Researcher: The target is the UPF0235 protein VV2877: MNPAVWLDGEDVVLRLYIQPKASRDKILGLHGDELKIAITAPPVDGKANGHLTKLLGKWFKVAKSLVTIEKGELGRHKQVRVHTPQQIPDEVKAIL

The starting nanobody is: QVQLQESGGGLVQPGGSLRLSCAASGLTSSLYSMGWFRQAPGKEREFVAMIQIVLDLTDYADSVKGRFTISRDNGKNTVYLQMDSLKPEDTAVYYCAARLAPRGGVRPTEKDYSWGQGTQVTVSS

How does it sit?

Modeller: Structures and binding changes here all come from a model assessing predicted interfaces, not from measurement. Numbering runs sequentially along each chain. In CDR1, Tyr32 lies against target Glu10, Thr84 and Gln86 and hydrogen-bonds to the target's Pro85 backbone. Binder Ser33, Arg99 and Tyr113 also meet that glutamate. CDR2 covers target Leu7, Pro85, Gln87 and Ile88, while CDR3 reaches target Ser65, Leu66, Thr68, His83 and Thr84.

Researcher: Taking this as the baseline, what do the binder changes Gln52Ala and Arg99Glu do?

Modeller: They give a predicted loss. Gln52, in CDR2, only grazes target Glu10, but Arg99, in CDR3, forms a salt bridge with it. The variant cannot be placed reliably. Charge repulsion is a plausible cause, though neither change is isolated.

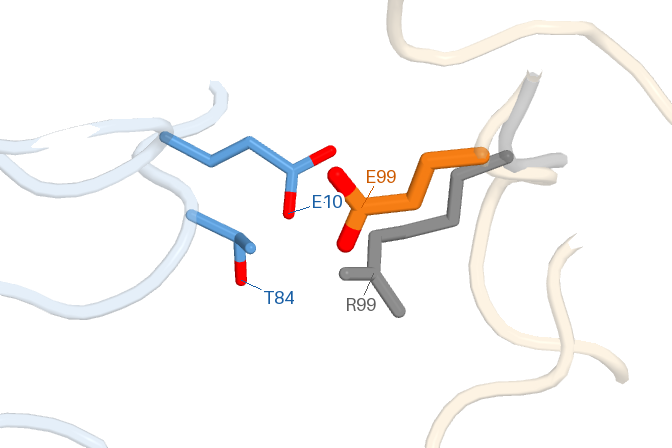
Arg99Glu overlaid on the baseline pose near target Glu10 and Thr84, with the old side chain gray, the new orange and target residues blue. In every panel, a dashed line is a polar contact in that particular model; the text follows the consensus of the predictions, so the two can differ.

Researcher: And Gln52Arg alone?

Modeller: It is predicted to bind more weakly. Its placement is uncertain, so contacts cannot say why. A positive charge near target Glu10 is apparently not enough.

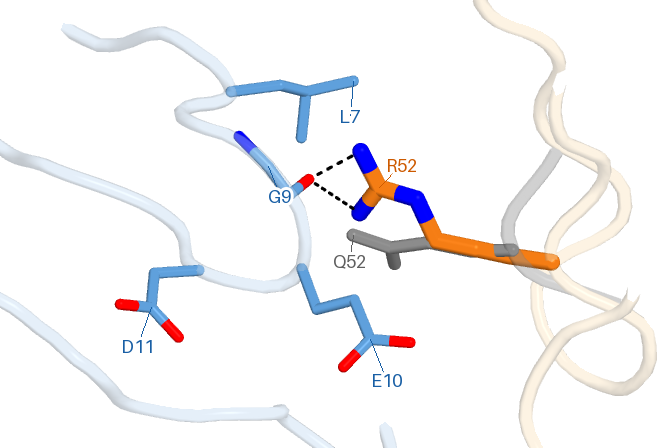
Gln52Arg near target Leu7, Gly9, Glu10 and Asp11.

Researcher: What about Gln52Leu?

Modeller: The modelled interface improves greatly, and this becomes the baseline. Where glutamine hardly made contact, leucine rests against target Leu7 and Glu10, and binder Val54 now meets target Gln86. A compact nonpolar group probably suits this spot, since even glutamate has a hydrocarbon stem to cover.

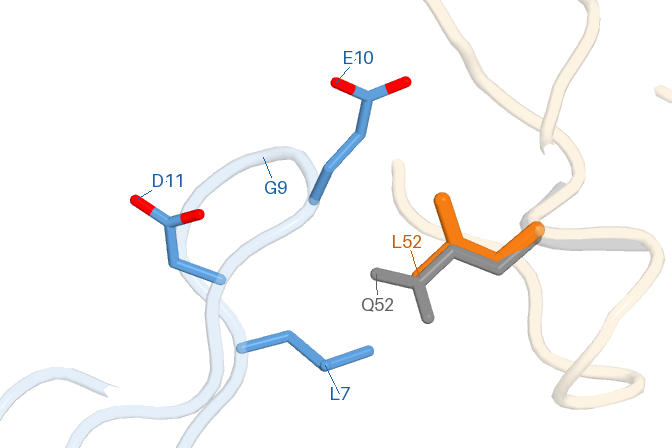
Gln52Leu near target Leu7, Gly9, Glu10 and Asp11.

Researcher: Leu55Val with Asp59Ile, both in CDR2?

Modeller: That is a predicted gain, and both carry forward. Val55 gives up target Pro85, keeps Gln87 and Ile88, and adds a backbone hydrogen bond to target Lys93. Ile59 settles against target Gly9, which aspartate only brushed, while binder Leu52 loses target Leu7. Either change could be responsible.

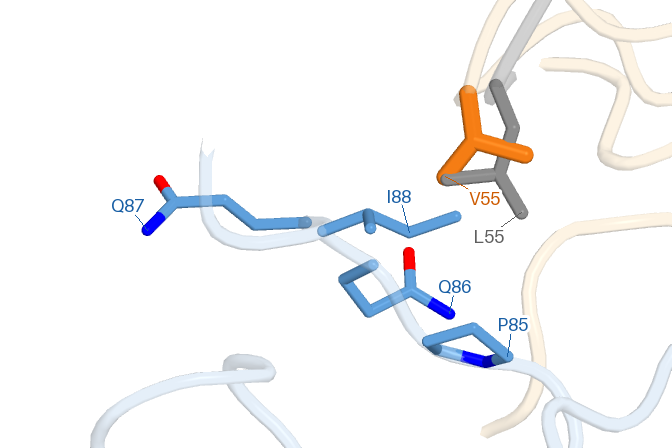
Leu55Val beside target Pro85, Gln86, Gln87 and Ile88.

Researcher: How does Val106Asp in CDR3 fare?

Modeller: It is a poorer predicted binder. Both side chains merely skim target Leu66, so the contacts offer no explanation.

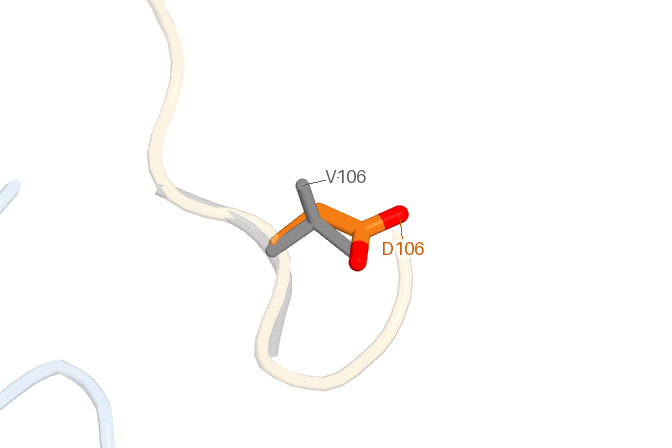
Val106Asp, with no target residue close enough to draw.

Researcher: Suppose a trial combines Tyr32His, Ile59Thr and Arg99Asn.

Modeller: The modelled interface deteriorates sharply, with no dependable placement. Tyrosine's broad ring, isoleucine's contact with target Gly9 and the salt bridge to target Glu10 are all altered at once, so blame cannot be divided.

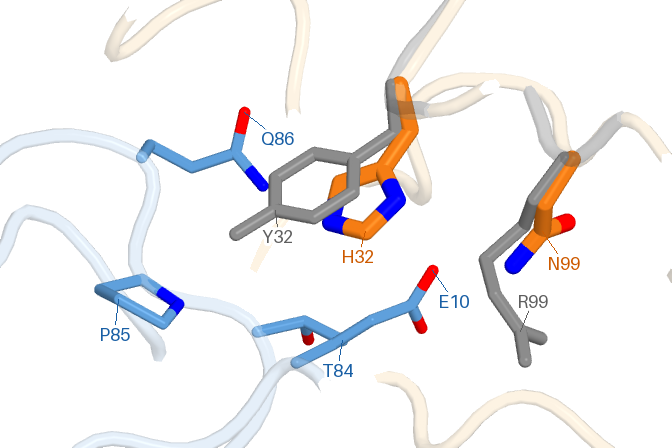
Tyr32His and Arg99Asn overlaid on the baseline pose near target Glu10, Thr84, Pro85 and Gln86.

Researcher: Tyr32Glu, Leu57Met and Pro108Ala?

Modeller: A predicted loss, and the nanobody shifts. Glu32 retains only a faint touch on target Gln86. In CDR2, Met57 keeps target Leu7 but loses Lys93. In CDR3, Ala108 trades target Thr84 for a backbone hydrogen bond to Ser65. The shift also brings binder Glu110 near target Asp11, where like charges may repel.

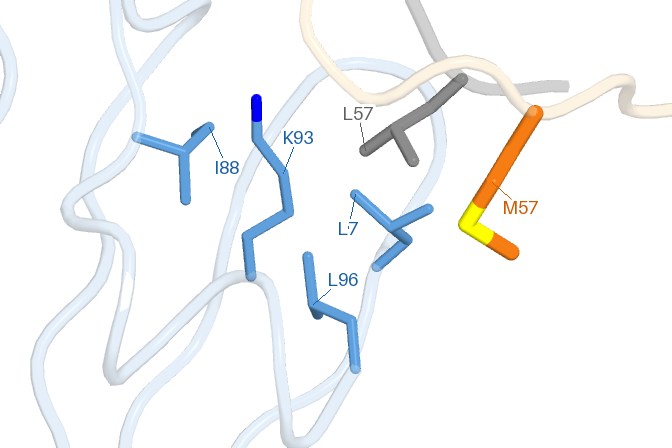
Leu57Met near target Leu7, Ile88, Lys93 and Leu96.

Researcher: What happens with Arg107Gln in CDR3?

Modeller: Predicted binding is essentially unchanged, so the baseline stays. Both residues lie against target Leu66 and His83. Arginine's hydrogen bond to that histidine gives way to bonds with target Thr68 and the Ser65 backbone, suggesting the charge is dispensable.

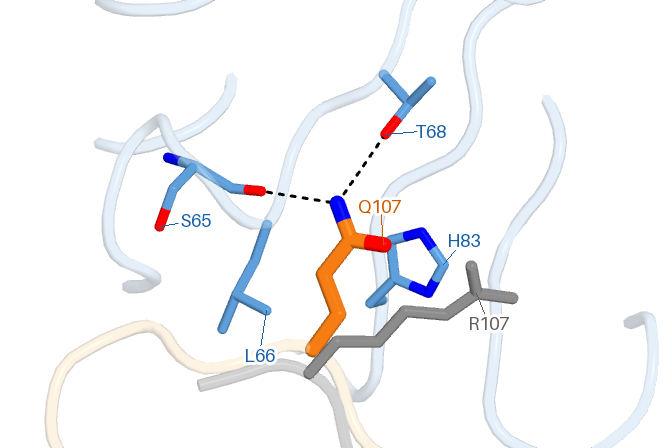
Arg107Gln among target Ser65, Leu66, Thr68 and His83.

Researcher: And Tyr32Trp?

Modeller: It is predicted to bind much more weakly. Tryptophan keeps target Glu10, Thr84 and Pro85, including the hydrogen bond, and loses only Gln86. That hardly explains so large a drop, though the bigger ring may fit less well.

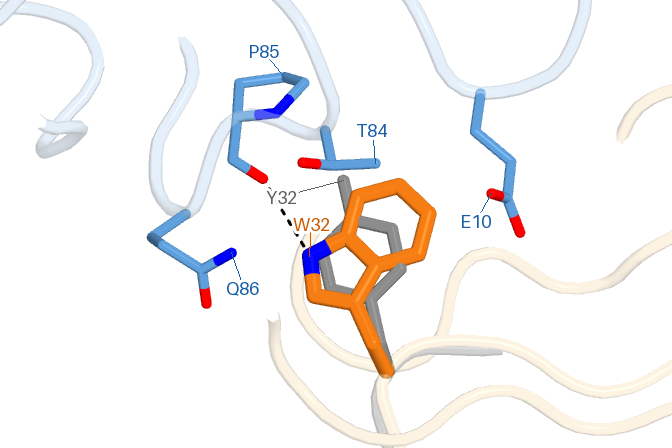
Tyr32Trp beside target Glu10, Thr84, Pro85 and Gln86.

Researcher: Tyr32Arg, Leu52Lys and Gly105Trp together?

Modeller: A large predicted loss, with no trustworthy binding position. Charged chains replace two residues that cover target Glu10, and a bulky ring replaces the CDR3 glycine whose backbone bonds to target Ser65. Their effects cannot be separated.

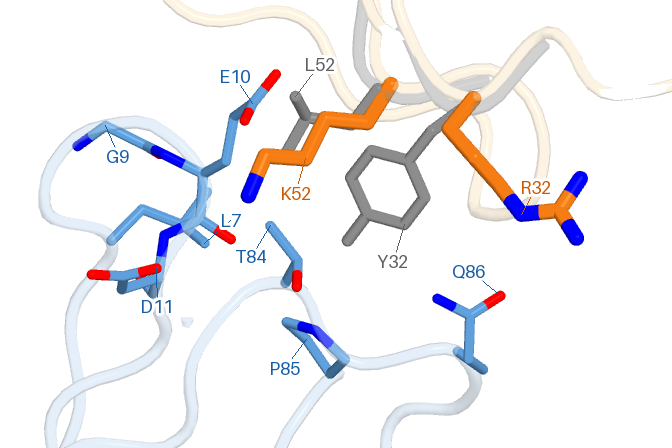
Leu52Lys and Tyr32Arg overlaid on the baseline pose near target Leu7, Glu10, Thr84 and Pro85.

Researcher: How about Leu52Met, Val55Leu and Arg99Tyr?

Modeller: This is a far poorer predicted binder, and its placement is unresolved. The first two changes stay nonpolar, though they reshape residues meeting target Glu10, Gln87 and Ile88. Tyrosine cannot form arginine's salt bridge, which may contribute.

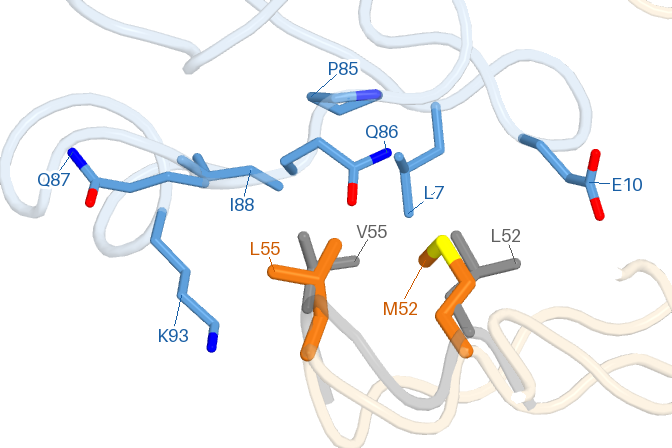
Val55Leu and Leu52Met overlaid on the baseline pose near target Leu7, Glu10, Gln87 and Ile88.

Researcher: Leu57His by itself?

Modeller: The modelled interface deteriorates markedly. Leucine spans target Leu7 and Lys93, whereas histidine reaches only Leu7. Binder Val55 also loses its bond to that lysine, although binder Leu52 regains target Leu7. A polar ring probably suits these hydrocarbon surfaces less well.

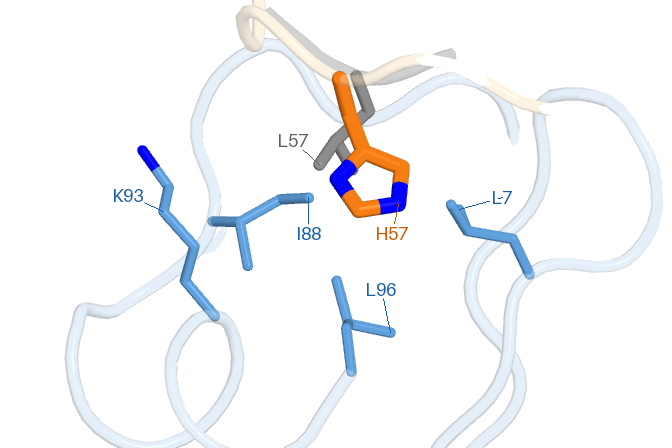
Leu57His near target Leu7, Ile88, Lys93 and Leu96.

Researcher: What of Ser30Asn in CDR1, with Ala101Ile and Tyr113Val in CDR3?

Modeller: The modelled interface improves, and all three enter the baseline. The changed residues reveal little: position 30 has no lasting contact, position 101 still just brushes target Gln86, and Val113 drops tyrosine's hydrogen bond to target Glu10. Elsewhere, binder Val55 gains target Gln86 as Tyr32 loses it, Ile59 moves from target Gly9 to Leu7, and Pro102 meets target Thr84. The benefit may therefore be indirect.

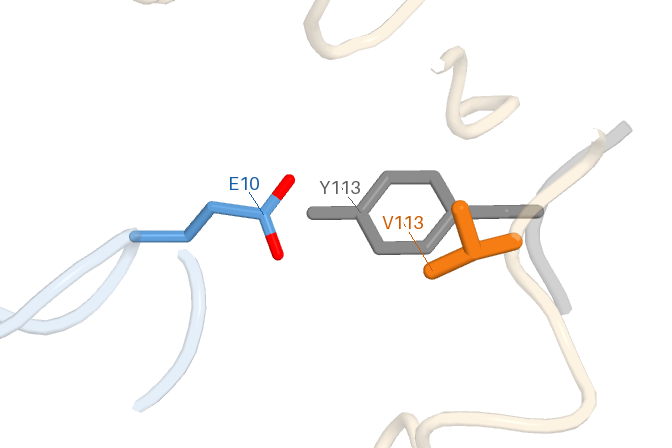
Tyr113Val near target Glu10.

Researcher: Now Tyr32Trp with Arg107Lys and Pro108Ser?

Modeller: A steep predicted loss, with no reliable placement. The baseline residues collectively meet target Glu10, Leu66, Thr68 and His83 through Pro85. Trp32 was already costly alone, so this says little about the other two.

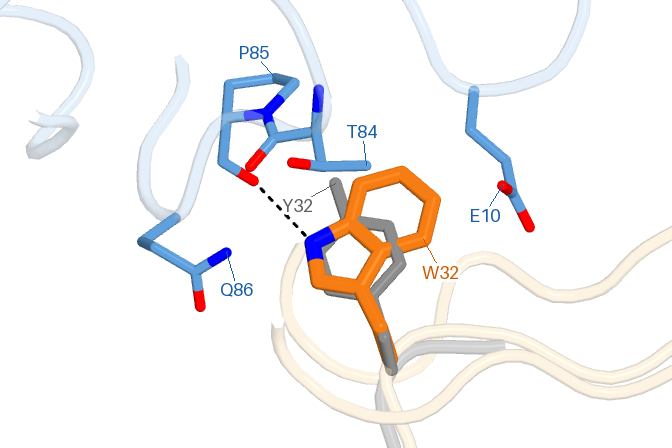
Tyr32Trp near target Glu10, Thr84, Pro85 and Gln86.

Researcher: Tyr32Pro and Arg99Pro?

Modeller: The pair is predicted to bind far more weakly. Neither proline keeps a stable contact, so tyrosine's hydrogen bond and arginine's salt bridge vanish. The nanobody shifts, and its Ser33, Met50 and Leu52 all leave target Glu10. New CDR2 contacts apparently cannot compensate.

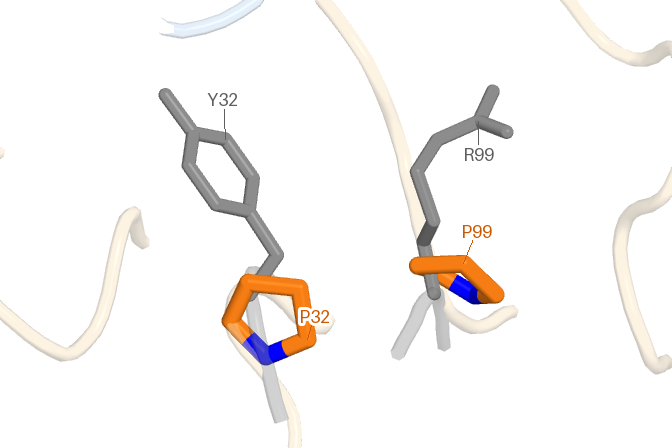
Tyr32Pro and Arg99Pro, with the old binder overlaid on the new pose and no target residue close enough to draw.

Researcher: What does Asp56Glu in CDR2 do?

Modeller: Predicted binding holds about level, and the baseline is kept. Both acids only graze target Lys93, so the extra length yields no salt bridge.

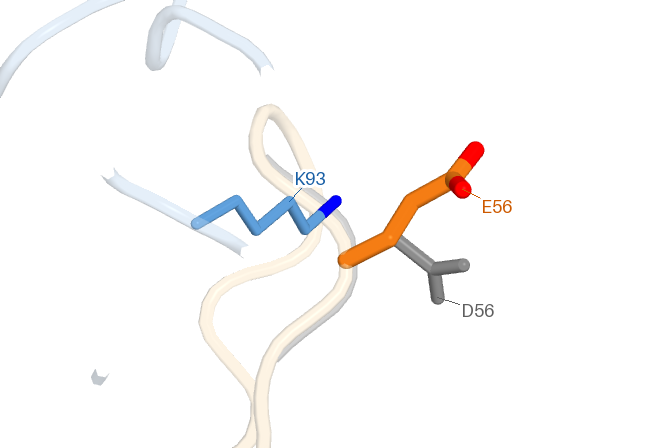
Asp56Glu near target Lys93.

Researcher: And Tyr32Ser?

Modeller: A large predicted loss. Serine hydrogen-bonds to target Glu10, but gives up the ring's contact with target Glu10, Thr84 and Pro85 and the bond to that proline's backbone. It seems too small to bridge these residues.

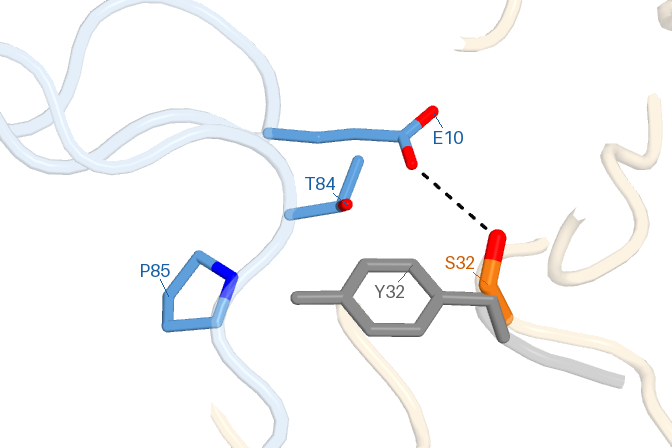
Tyr32Ser beside target Glu10, Thr84 and Pro85.

Researcher: What about Gly105Leu?

Modeller: The prediction is about even, so glycine stays. The backbone hydrogen bond to target Ser65 survives, and leucine adds contact with target Ala63 without evident benefit.

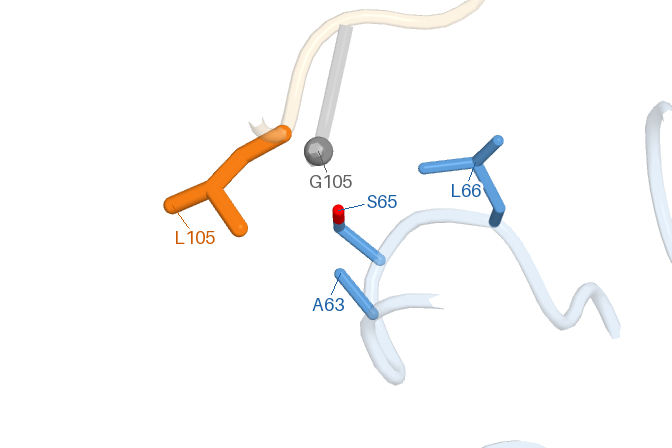
Gly105Leu near target Ala63, Ser65 and Leu66.

Researcher: Which design comes out best overall?

Modeller: The one carrying Ser30Asn, Gln52Leu, Leu55Val, Asp59Ile, Ala101Ile and Tyr113Val. It is a far better predicted binder than the start, though confidence in its interface is only moderate.

Its sequence is: QVQLQESGGGLVQPGGSLRLSCAASGLTSNLYSMGWFRQAPGKEREFVAMILIVVDLTIYADSVKGRFTISRDNGKNTVYLQMDSLKPEDTAVYYCAARLIPRGGVRPTEKDVSWGQGTQVTVSS

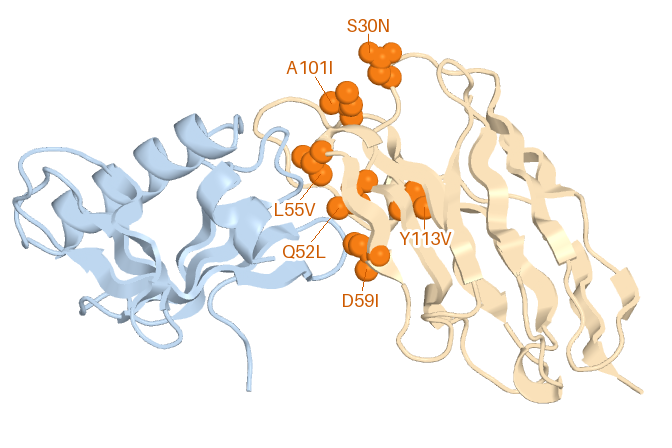
The final complex, with the target pale blue, the binder pale orange and side chains differing from the start as orange spheres.

Researcher: So what does this target want from a binder?

Modeller: The predictions favor surrounding target Glu10 with binder Tyr32, Ser33, Met50, Leu52 and Arg99. Tyrosine at 32 also reaches target Thr84 and Pro85, and both serine and tryptophan fare much worse. Position 52 prefers leucine to glutamine or arginine. Every trial replacing Arg99 is a predicted loss, though it is never changed alone.

They also favor nonpolar CDR2 residues at 54, 55, 57 and 59, covering target Leu7, Gln86 through Ile88, and Lys93. In CDR3, prolines 102 and 108 meet target Thr84, position 107 accepts arginine or glutamine against target Leu66 and His83, and position 105 bonds to target Ser65 through its backbone as either glycine or leucine. The predictions argue against histidine at 57, aspartate at 106, and disturbing the tyrosine and salt bridge at target Glu10.